An aspartate on a surface loop is the most distinctive feature of this site, on a bacterial Gcp-like domain-containing protein. The starting nanobody met it from two sides, with CDR1 and CDR3. Everything reported here, structures and outcomes alike, is a model's prediction; nothing was measured at the bench.

Target: MNIISIETATDWCGIALLVNDKCGKKIQKKIPRKHSEELPVFYNRLMLSTKFDDNKLDAIAVSIGPGSFTGLRIGLGFAKGLAFAKDIPIIPVPTLDVIARSSEEENDEFSVYLFSHSDIVYHQQYKNGKAINSPKASRWSSINQESYSVHYGCEELLKSKRNLSVFPRVEAVGRLAIENCESWVVKNPYSLVPNYISPFNVR

Starting nanobody: QVQLQESGGGLVQAGGSLRLSCAASGSVSSKNFYGWYRQAPGKQREFVAISIGTSERYAGSVKGRFTISRDNAKNTVYLQMNSLEPEDTAVYYCNVVRVINRYWGQGTQVTVSA

Structure prediction before any mutation:
């Protein structure tokens, strides 16, 4: 498959081109509050530098959350624009799965945490690289932390505990989309929204 | 907007073969994902095969026995089913994914007798 992958769930902004199931080129930078300005620029740079014929694209993969409300809307909006222009499907990708994959973690079991605000995190448990529950938003104090921690933005909550800090890699969005495309490709327009797990109901 | 019509279902003895066809009309192109799903009585609809550009993918239970193919000039997708088993008995649904929409056919019955 030839795909564009998009990651905007954090203060990182990324786009990658995967050709024949392999990452050919990516642009990913930490650019808080500039996702809408920079994402089109990254796409144009990517296309110019690779000289890839975008008429050969098969799909658009996009990280859909949980994460930054504004960032997720910008990423999905850009993905929809490309997909409509090329008449190709969108493959939504769960953001915590992206962080899990980006860690390259080999432990049998680990947890992924994505910082939301205050003492609230998005979290999910993994066994053998696969999610074993649904993503949740919880207050840090309510979480029974017994497994190895992979995270982004949770340094102050984890303190001295063993952990791995990993930002969601845009090429991992593409790899996960390729692996799961028959299951994850969009089923209807009403299901294609960011995965808004409300952190405000945990307070 | 997109309409799908399956054909080629029927009754066949175990070990036999069938070829399913699905004619797509409306706003379709070679850029869309074309697939086959099936549903046995009392079970959930399950994935069978999908055509993605020049790539093809199969459920493990049908790999090596079933082949998906396309005729883009006719906007038609096929499922060649060989070495049929009674467990393949189901309603087979054609499927197209166009951008953010998924479209289904009405289904065609395949019955495999022992």
């Amino acid at each position: 498959m030839n795909i564009i992958s998009i990651e905007t769930a954090t203060d990182w902004c990324g786009i990658a081109l995967l050709v024949n199931d392999k990452c050919g080129k990516k642009i990913q930078k930490k650019i808080p509050r500039k996702h809408s300005e920079e994402l089109p620029v990254f796409y144009n740079r990517l296309m110019l530098s690779t000289k890839f014929d975008d008429n050969k694209l098969d799909a658009i993969a996009v990280s859909i959350g949980p994460g930054s409300f504004t960032g997720l809307r910008i990423g999905l909006g850009f993905a929809k624009g490309l997909a409509f222009a090329k008449d190709i499907p969108i493959i939504p990708v769960p953001t915590l799965d992206v962080i899990a994959r980006s860690s390259e973690e080999e432990n049998d079991e680990f947890s992924v945490y994505l910082f939301s605000h205050s003492d609230i995190v998005y979290h999910q448990q993994y066994k053998n690289g696969k999610a074993i529950n649904s993503p949740k938003a919880s207050r840090w104090s309510s979480i029974n932390q017994e497994s190895y921690s992979v995270h982004y933005g949770c340094e102050e909550l984890l303190k001295s505990k063993r952990n791995l800090s990993v930002f969601p890699r845009v090429e991992a969005v593409g790899r996960l989309a390729i692996e799961n495309c028959e299951s994850w490709v969009v089923k209807n327009p009403y299901s294609l929204v960011p995965n808004y797990i409300s952190p405000f109901n945990v307070r | 907007q997109v309409q799908l019509q399956e054909s080629g279902g029927g009754l066949v003895q175990a070990g036999g073969s069938l070829r399913l066809s699905c004619a797509a009309s409306g706003s379709v192109s070679s850029k869309n994902f074309y697939g086959w799903y099936r549903q046995a009585p009392g079970k959930q609809r399950e994935f069978v095969a999908i055509s993605i550009g020049t790539s093809e993918r199969y459920a493990g239970s049908v790999k090596g026995r079933f082949t998906i193919s396309r005729d883009n000039a006719k906007n038609t997708v096929y499922l060649q089913m060989n070495s049929l088993e009674p467990e393949d008995t189901a309603v087979y649904y054609c499927n197209v994914v166009r951008v953010i929409n998924r479209y289904w056919g009405q289904g065609t019955q395949v019955t495999v007798s022992a």

Numbering runs sequentially along each chain, not by an antibody scheme. The aspartate is target Asp87. Near it lay nonpolar ground (target Ala83, Phe84, Pro89 and Val185), and farther off a glutamate, Glu182, and a lysine, Lys187. The starting design was the first current lead.

The first variant carried R57H and R102W. In CDR2, binder Arg57 had formed a salt bridge with target Glu182, hydrogen-bonded to the backbone of Ile178 and packed against Cys181. In CDR3, binder Arg102 had paired backbone to backbone with Lys187. The variant scored far below the current lead, which stayed in place. No reliable pose came with it, so the contacts explain little; histidine, shorter and mostly neutral, is probably a weaker partner for Glu182.

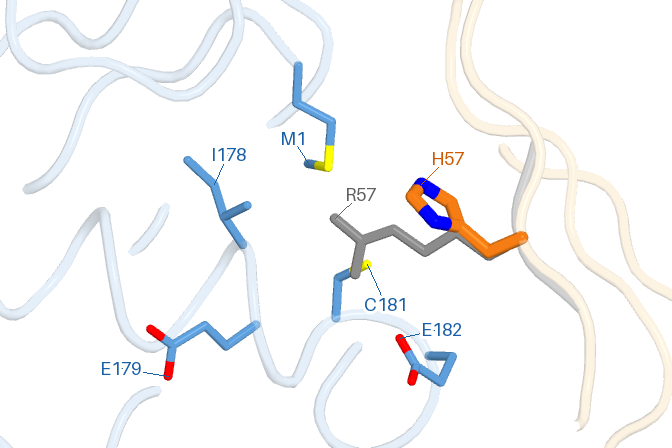
R57H laid onto the earlier design's pose, old side chain gray, new one orange, and target residues including Ile178, Cys181 and Glu182 blue. In every panel, a dashed line is a polar contact in that particular model; the discussion ignores those that don't recur across predictions.

The next variant combined I52M with R57K. Binder Ile52, in CDR2, had rested on target Met1, while Arg57 held the contacts just described. Computed binding was essentially unchanged, and neither edit was carried forward. Lys57 kept the salt bridge with Glu182 and hydrogen-bonded to the backbone of Ile178 and Glu179, and Met52 reached Cys181 as well as Met1. Keeping the positive charge at 57 probably explains why so little was lost.

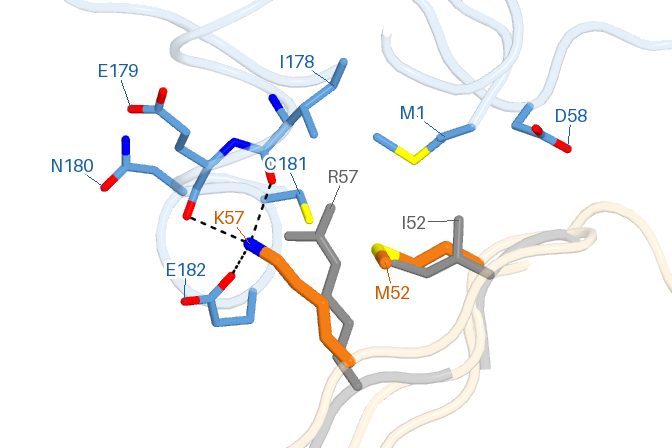
R57K and I52M beside target Met1, Cys181 and Glu182.

I52M returned, this time with N101P. Binder Asn101, in CDR3, had only grazed target Lys187 and Pro189. The result was a large predicted loss, with no trustworthy pose, and the current lead stood. I52M had just been tolerated alongside another edit, so suspicion falls on N101P: proline stiffens a loop and has no backbone NH to offer. That remains an inference.

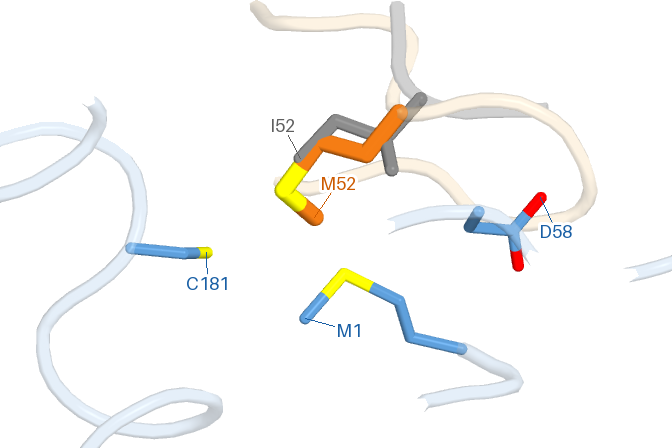
I52M near target Met1, Asp58 and Cys181.

Four edits came next: K31R, F33W, I100L and N101D. In CDR1, Lys31 had hydrogen-bonded to the backbone of target Asn55 and Leu57, and Phe33 had packed on Pro89 and Val185. In CDR3, Ile100 had covered Phe84, Pro189 and Leu192. Together the edits were predicted to strengthen binding, and all four were carried forward. Trp33 now spread over Met1, Ala59, Pro89, Ile91, Cys181 and Val185 and hydrogen-bonded to the backbone of Asp58. Arg31 turned to the backbone of Lys86, Leu100 kept only Phe84, and Asp101 had no lasting contact. The larger aromatic surface at 33 is a plausible source of the gain, though no variant isolated it.

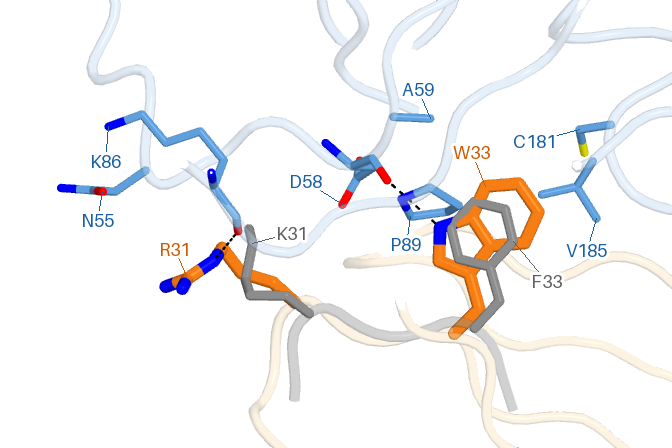
K31R and F33W with target residues including Asp58, Lys86, Pro89 and Val185.

From this new lead, a variant took R31N, R57K, V97L and R102Y. Arg31 was on the backbone of Lys86, Arg57 on Ile178 and Cys181, and binder Val97, in CDR3, on Pro89 and Val185; Arg102 now merely brushed Val185 and Val186. Computed binding went down sharply, and the lead did not change. With no dependable pose, the cause can't be assigned. R57K had been tolerated before, which hints that the trouble lay in the other edits or in the combination.

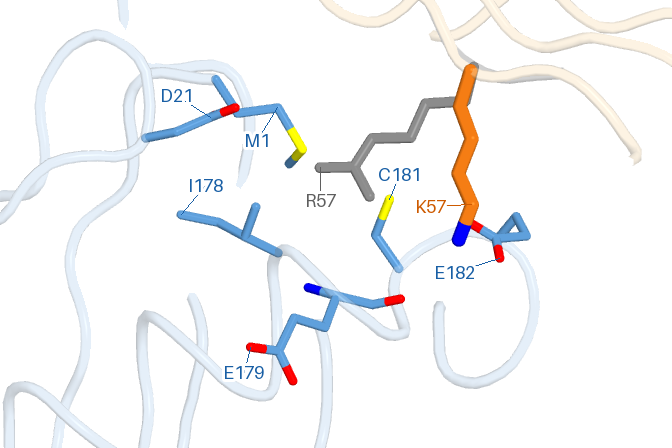
R57K laid onto the earlier design's pose, near target Ile178, Cys181 and Glu182.

R57S and R102E were then tried together, replacing the same Arg57 contacts and the same loosely placed Arg102. This pair was predicted to weaken binding greatly, and was dropped. Ser57 held nothing steadily, while Glu102 gained a salt bridge with target Lys187. Serine is short and uncharged, so the lost CDR2 anchor probably outweighed the new charge pair.

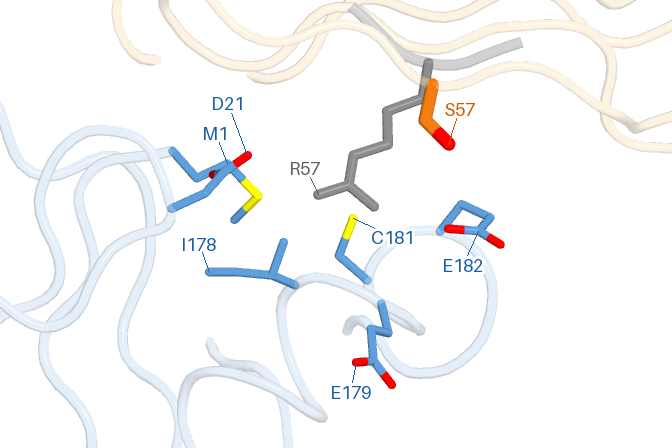
R57S facing target Ile178, Glu179, Cys181 and Glu182.

Another four-edit variant had R31H, S55D, R57H and L100F. Arg31 and Arg57 held their backbone hydrogen bonds, Ser55 in CDR2 lightly touched target Met1, and Leu100 sat on Phe84. The variant scored far below the current lead, which was kept. Its pose was too uncertain to read, and the contacts can't say which edit did the harm.

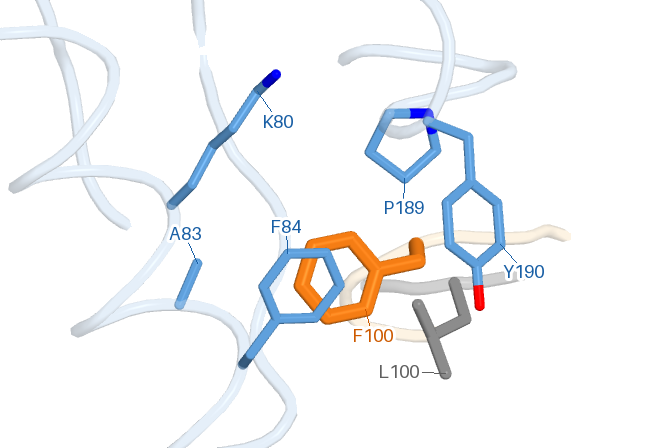
L100F laid onto the earlier design's pose, near target Lys80, Ala83, Phe84 and Pro189.

L100F came back with R98I. Binder Arg98, in CDR3, had formed a salt bridge with target Asp87, and Leu100 was on Phe84. This time the score was level with the lead, and neither edit was adopted. Phe100 covered Lys80, Ala83, Phe84, Ile90 and Pro189 and paired through its backbone with Asn188, whereas Ile98 only skimmed Asp87. Added aromatic surface may have offset the lost charge pair.

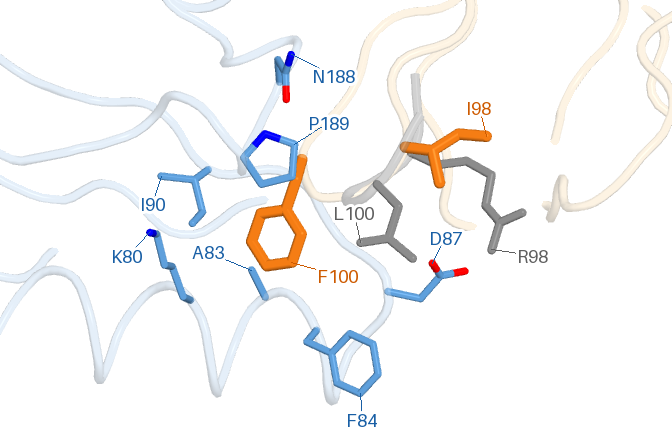
L100F and R98I with target Phe84, Asp87, Ile90 and Pro189 among the residues drawn.

The next variant brought I52N, S55M, R57W and V99N. Ile52 had packed on target Met1 and Asp58, Ser55 had grazed Met1, Arg57 had held Ile178 and Cys181, and Val99, in CDR3, had sat on Ala83, Phe84 and Asp87. A large predicted loss followed, and the lead was unchanged. No pose could be relied on. Two of the edits put polar asparagine where nonpolar side chains had packed, which may have contributed.

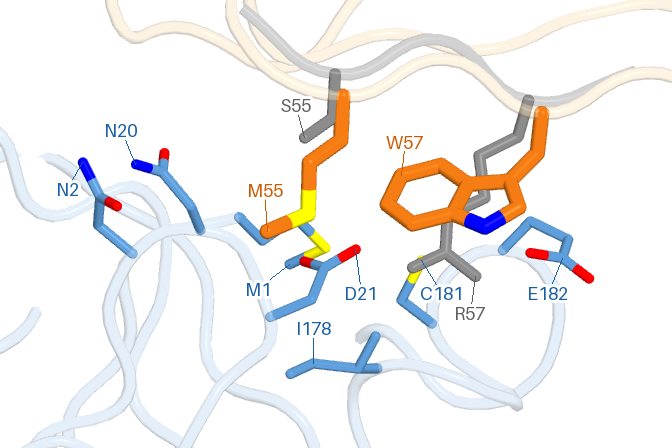
R57W and S55M laid onto the earlier design's pose, near target Met1, Ile178, Cys181 and Glu182.

R57K was tried again, now with R102Q. Arg57 was still on Ile178 and Cys181, and Arg102 still loose beside Val185 and Val186. The pair was predicted to boost binding, and both edits joined the lead. Lys57 formed a salt bridge with target Glu182, and Gln102 packed on Lys187 and paired with it backbone to backbone. Binder Tyr37, in the framework, also gained a hydrogen bond to Lys187. Removing a positive charge beside that lysine probably helped.

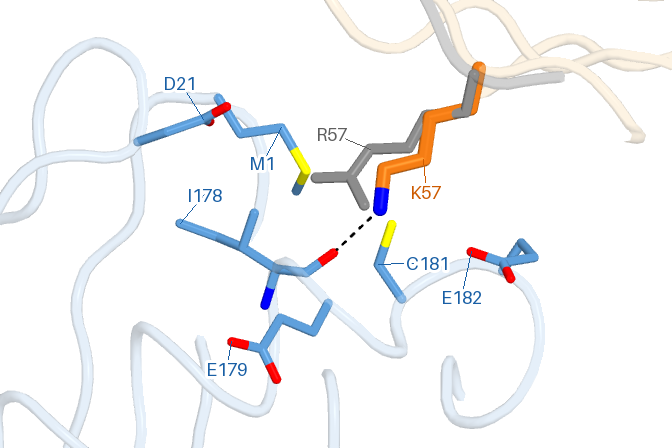
R57K with target Ile178, Glu179, Cys181 and Glu182.

In CDR1, R31H was paired with N32D. Arg31 by now hydrogen-bonded to the backbone of target Asp54, Asn55, Leu57 and Lys86, and Asn32 hydrogen-bonded to both the side chain and the backbone of Asp87. Computed binding fell steeply, and the lead held. There was no sound pose to inspect, but N32D would set one negative charge against another at Asp87, a likely source of repulsion.

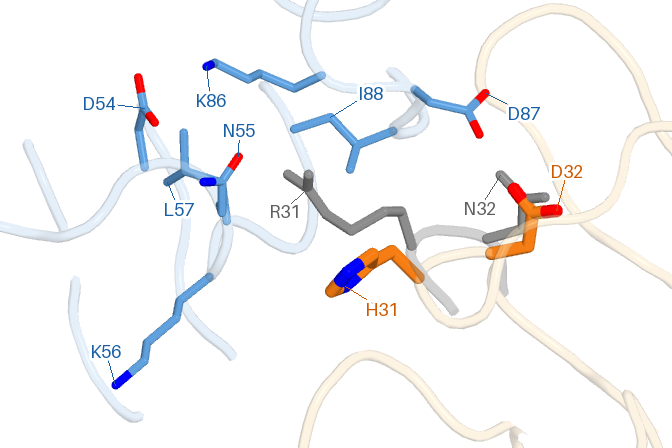
R31H and N32D laid onto the earlier design's pose, near target Asn55, Lys86, Asp87 and Ile88.

I52M next accompanied V99G. Ile52 had been on Met1 and Asp58; Val99 had packed on Ala83, Phe84 and Asp87 and paired through its backbone with Ile90. The variant scored below the lead, a clear loss but not among the heaviest, and was set aside. Met52 touched Met1 and Cys181, but Gly99 only brushed Asp87 and its neighbors, and binder Ser29 lost its hydrogen bond to Asp87. Glycine has no side chain to fill the nonpolar patch, which probably accounts for part of the drop.

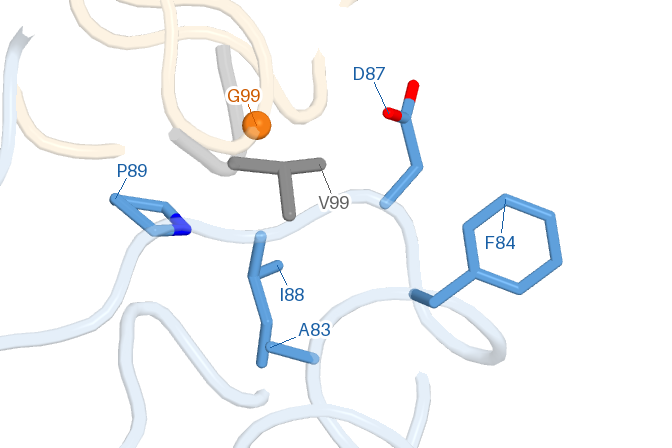
V99G near target Ala83, Phe84, Asp87, Ile88 and Pro89.

R31L and V99W followed, altering Arg31's set of backbone hydrogen bonds and Val99's packing on Ala83 and Phe84. They were predicted to diminish binding severely, and the lead remained. The model settled on no convincing pose. Leucine cannot make the side-chain hydrogen bonds that Arg31 made, which may be one cause; the share due to V99W is unknown.

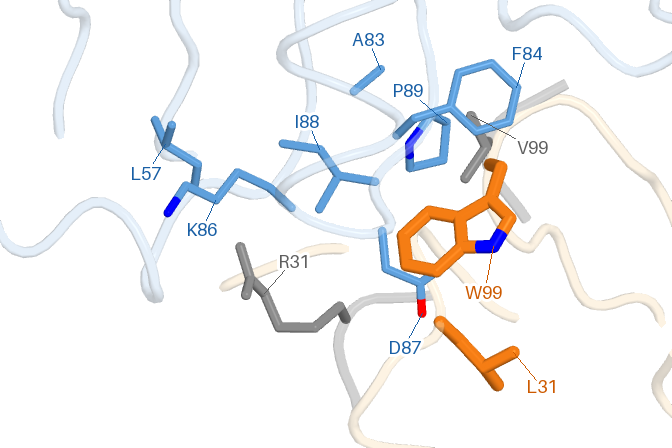
V99W and R31L laid onto the earlier design's pose, near target Phe84, Lys86, Asp87 and Ile88.

Y34M was then joined to I52M. Binder Tyr34, in CDR1, had no steady contact with the target, and Ile52 was on Met1 and Asp58. Computed binding went up, and both edits were carried forward. Met52 kept those contacts and added Cys181, while binder Thr54 gained a hydrogen bond to Asn2. Arg98 lost its salt bridge with Asp87. Methionine's longer nonpolar side chain may explain the added reach; Met34 still touched nothing steadily, so its part is unexplained.

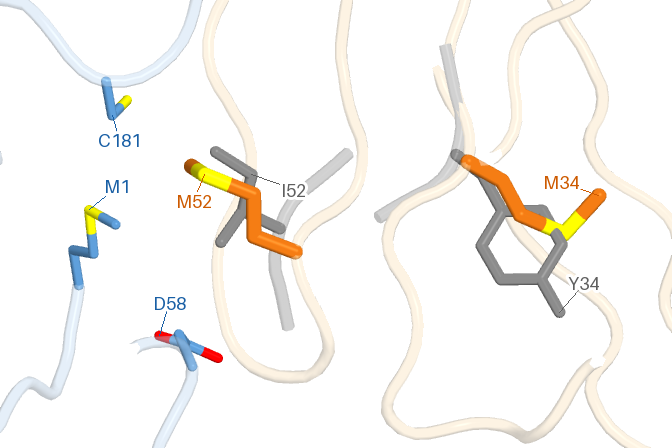
I52M and Y34M near target Met1, Asp58 and Cys181.

The following variant had N32W and K57H. Asn32 was hydrogen-bonded to Asp87, and Lys57 held the salt bridge with Glu182 along with the backbone of Ile178 and Glu179. The outcome was a large predicted loss, so the lead was retained. Trp32 kept a hydrogen bond to Asp87 and packed on it, but His57 touched only Cys181, and Gln102 lost its backbone pairing with Lys187. Losing the lysine's charge at 57 is the likeliest contributor.

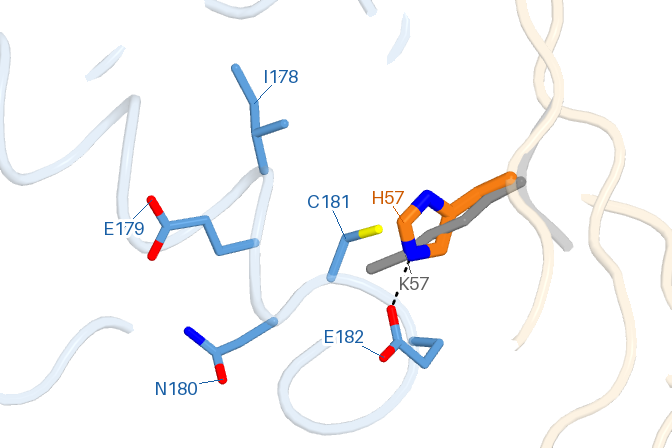
K57H near target Ile178, Glu179, Cys181 and Glu182.

The best design overall was therefore the lead that included Y34M and I52M, with a large predicted gain over the start. It carried K31R, F33W, Y34M, I52M, R57K, I100L, N101D and R102Q.

Final sequence: QVQLQESGGGLVQAGGSLRLSCAASGSVSSRNWMGWYRQAPGKQREFVAISMGTSEKYAGSVKGRFTISRDNAKNTVYLQMNSLEPEDTAVYYCNVVRVLDQYWGQGTQVTVSA

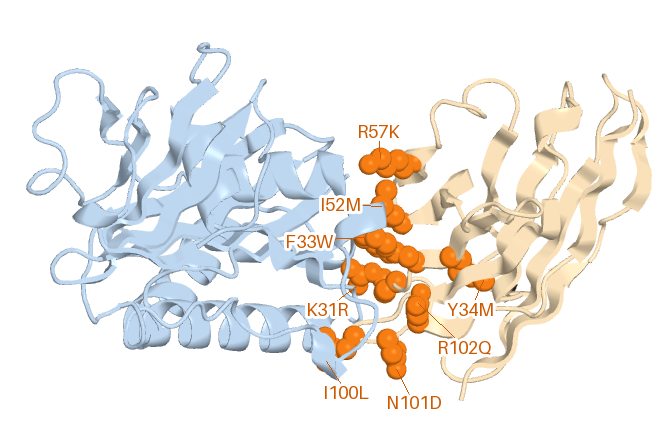
The whole final complex, target pale blue and binder pale orange, with the side chains that differ from the start as orange spheres.

For this target, the predictions favor a long, positively charged side chain at binder position 57, facing Glu182. Lysine served well there, while histidine, serine and tryptophan appeared only in heavy losses, always with other edits. At 31 they favor arginine, which reaches several backbone positions; asparagine, histidine and leucine all came with large losses, again in company. Asparagine at 32 suits Asp87, and an acid there is best avoided.

Nonpolar surface matters at 33, 52, 99 and 100. Tryptophan at 33 and methionine at 52 belong to the best design, though methionine's effect depended on its partners. Valine at 99 looks worth keeping, since glycine, asparagine and tryptophan all accompanied losses. Position 100 accepts leucine, and phenylalanine gave mixed results. Beside Lys187, glutamine at 102 was the only replacement found in a gain, while tryptophan, tyrosine and glutamate came with large losses. Proline at 101 is a risk. The salt bridge from Arg98 to Asp87 seems dispensable, as the best design lacks it.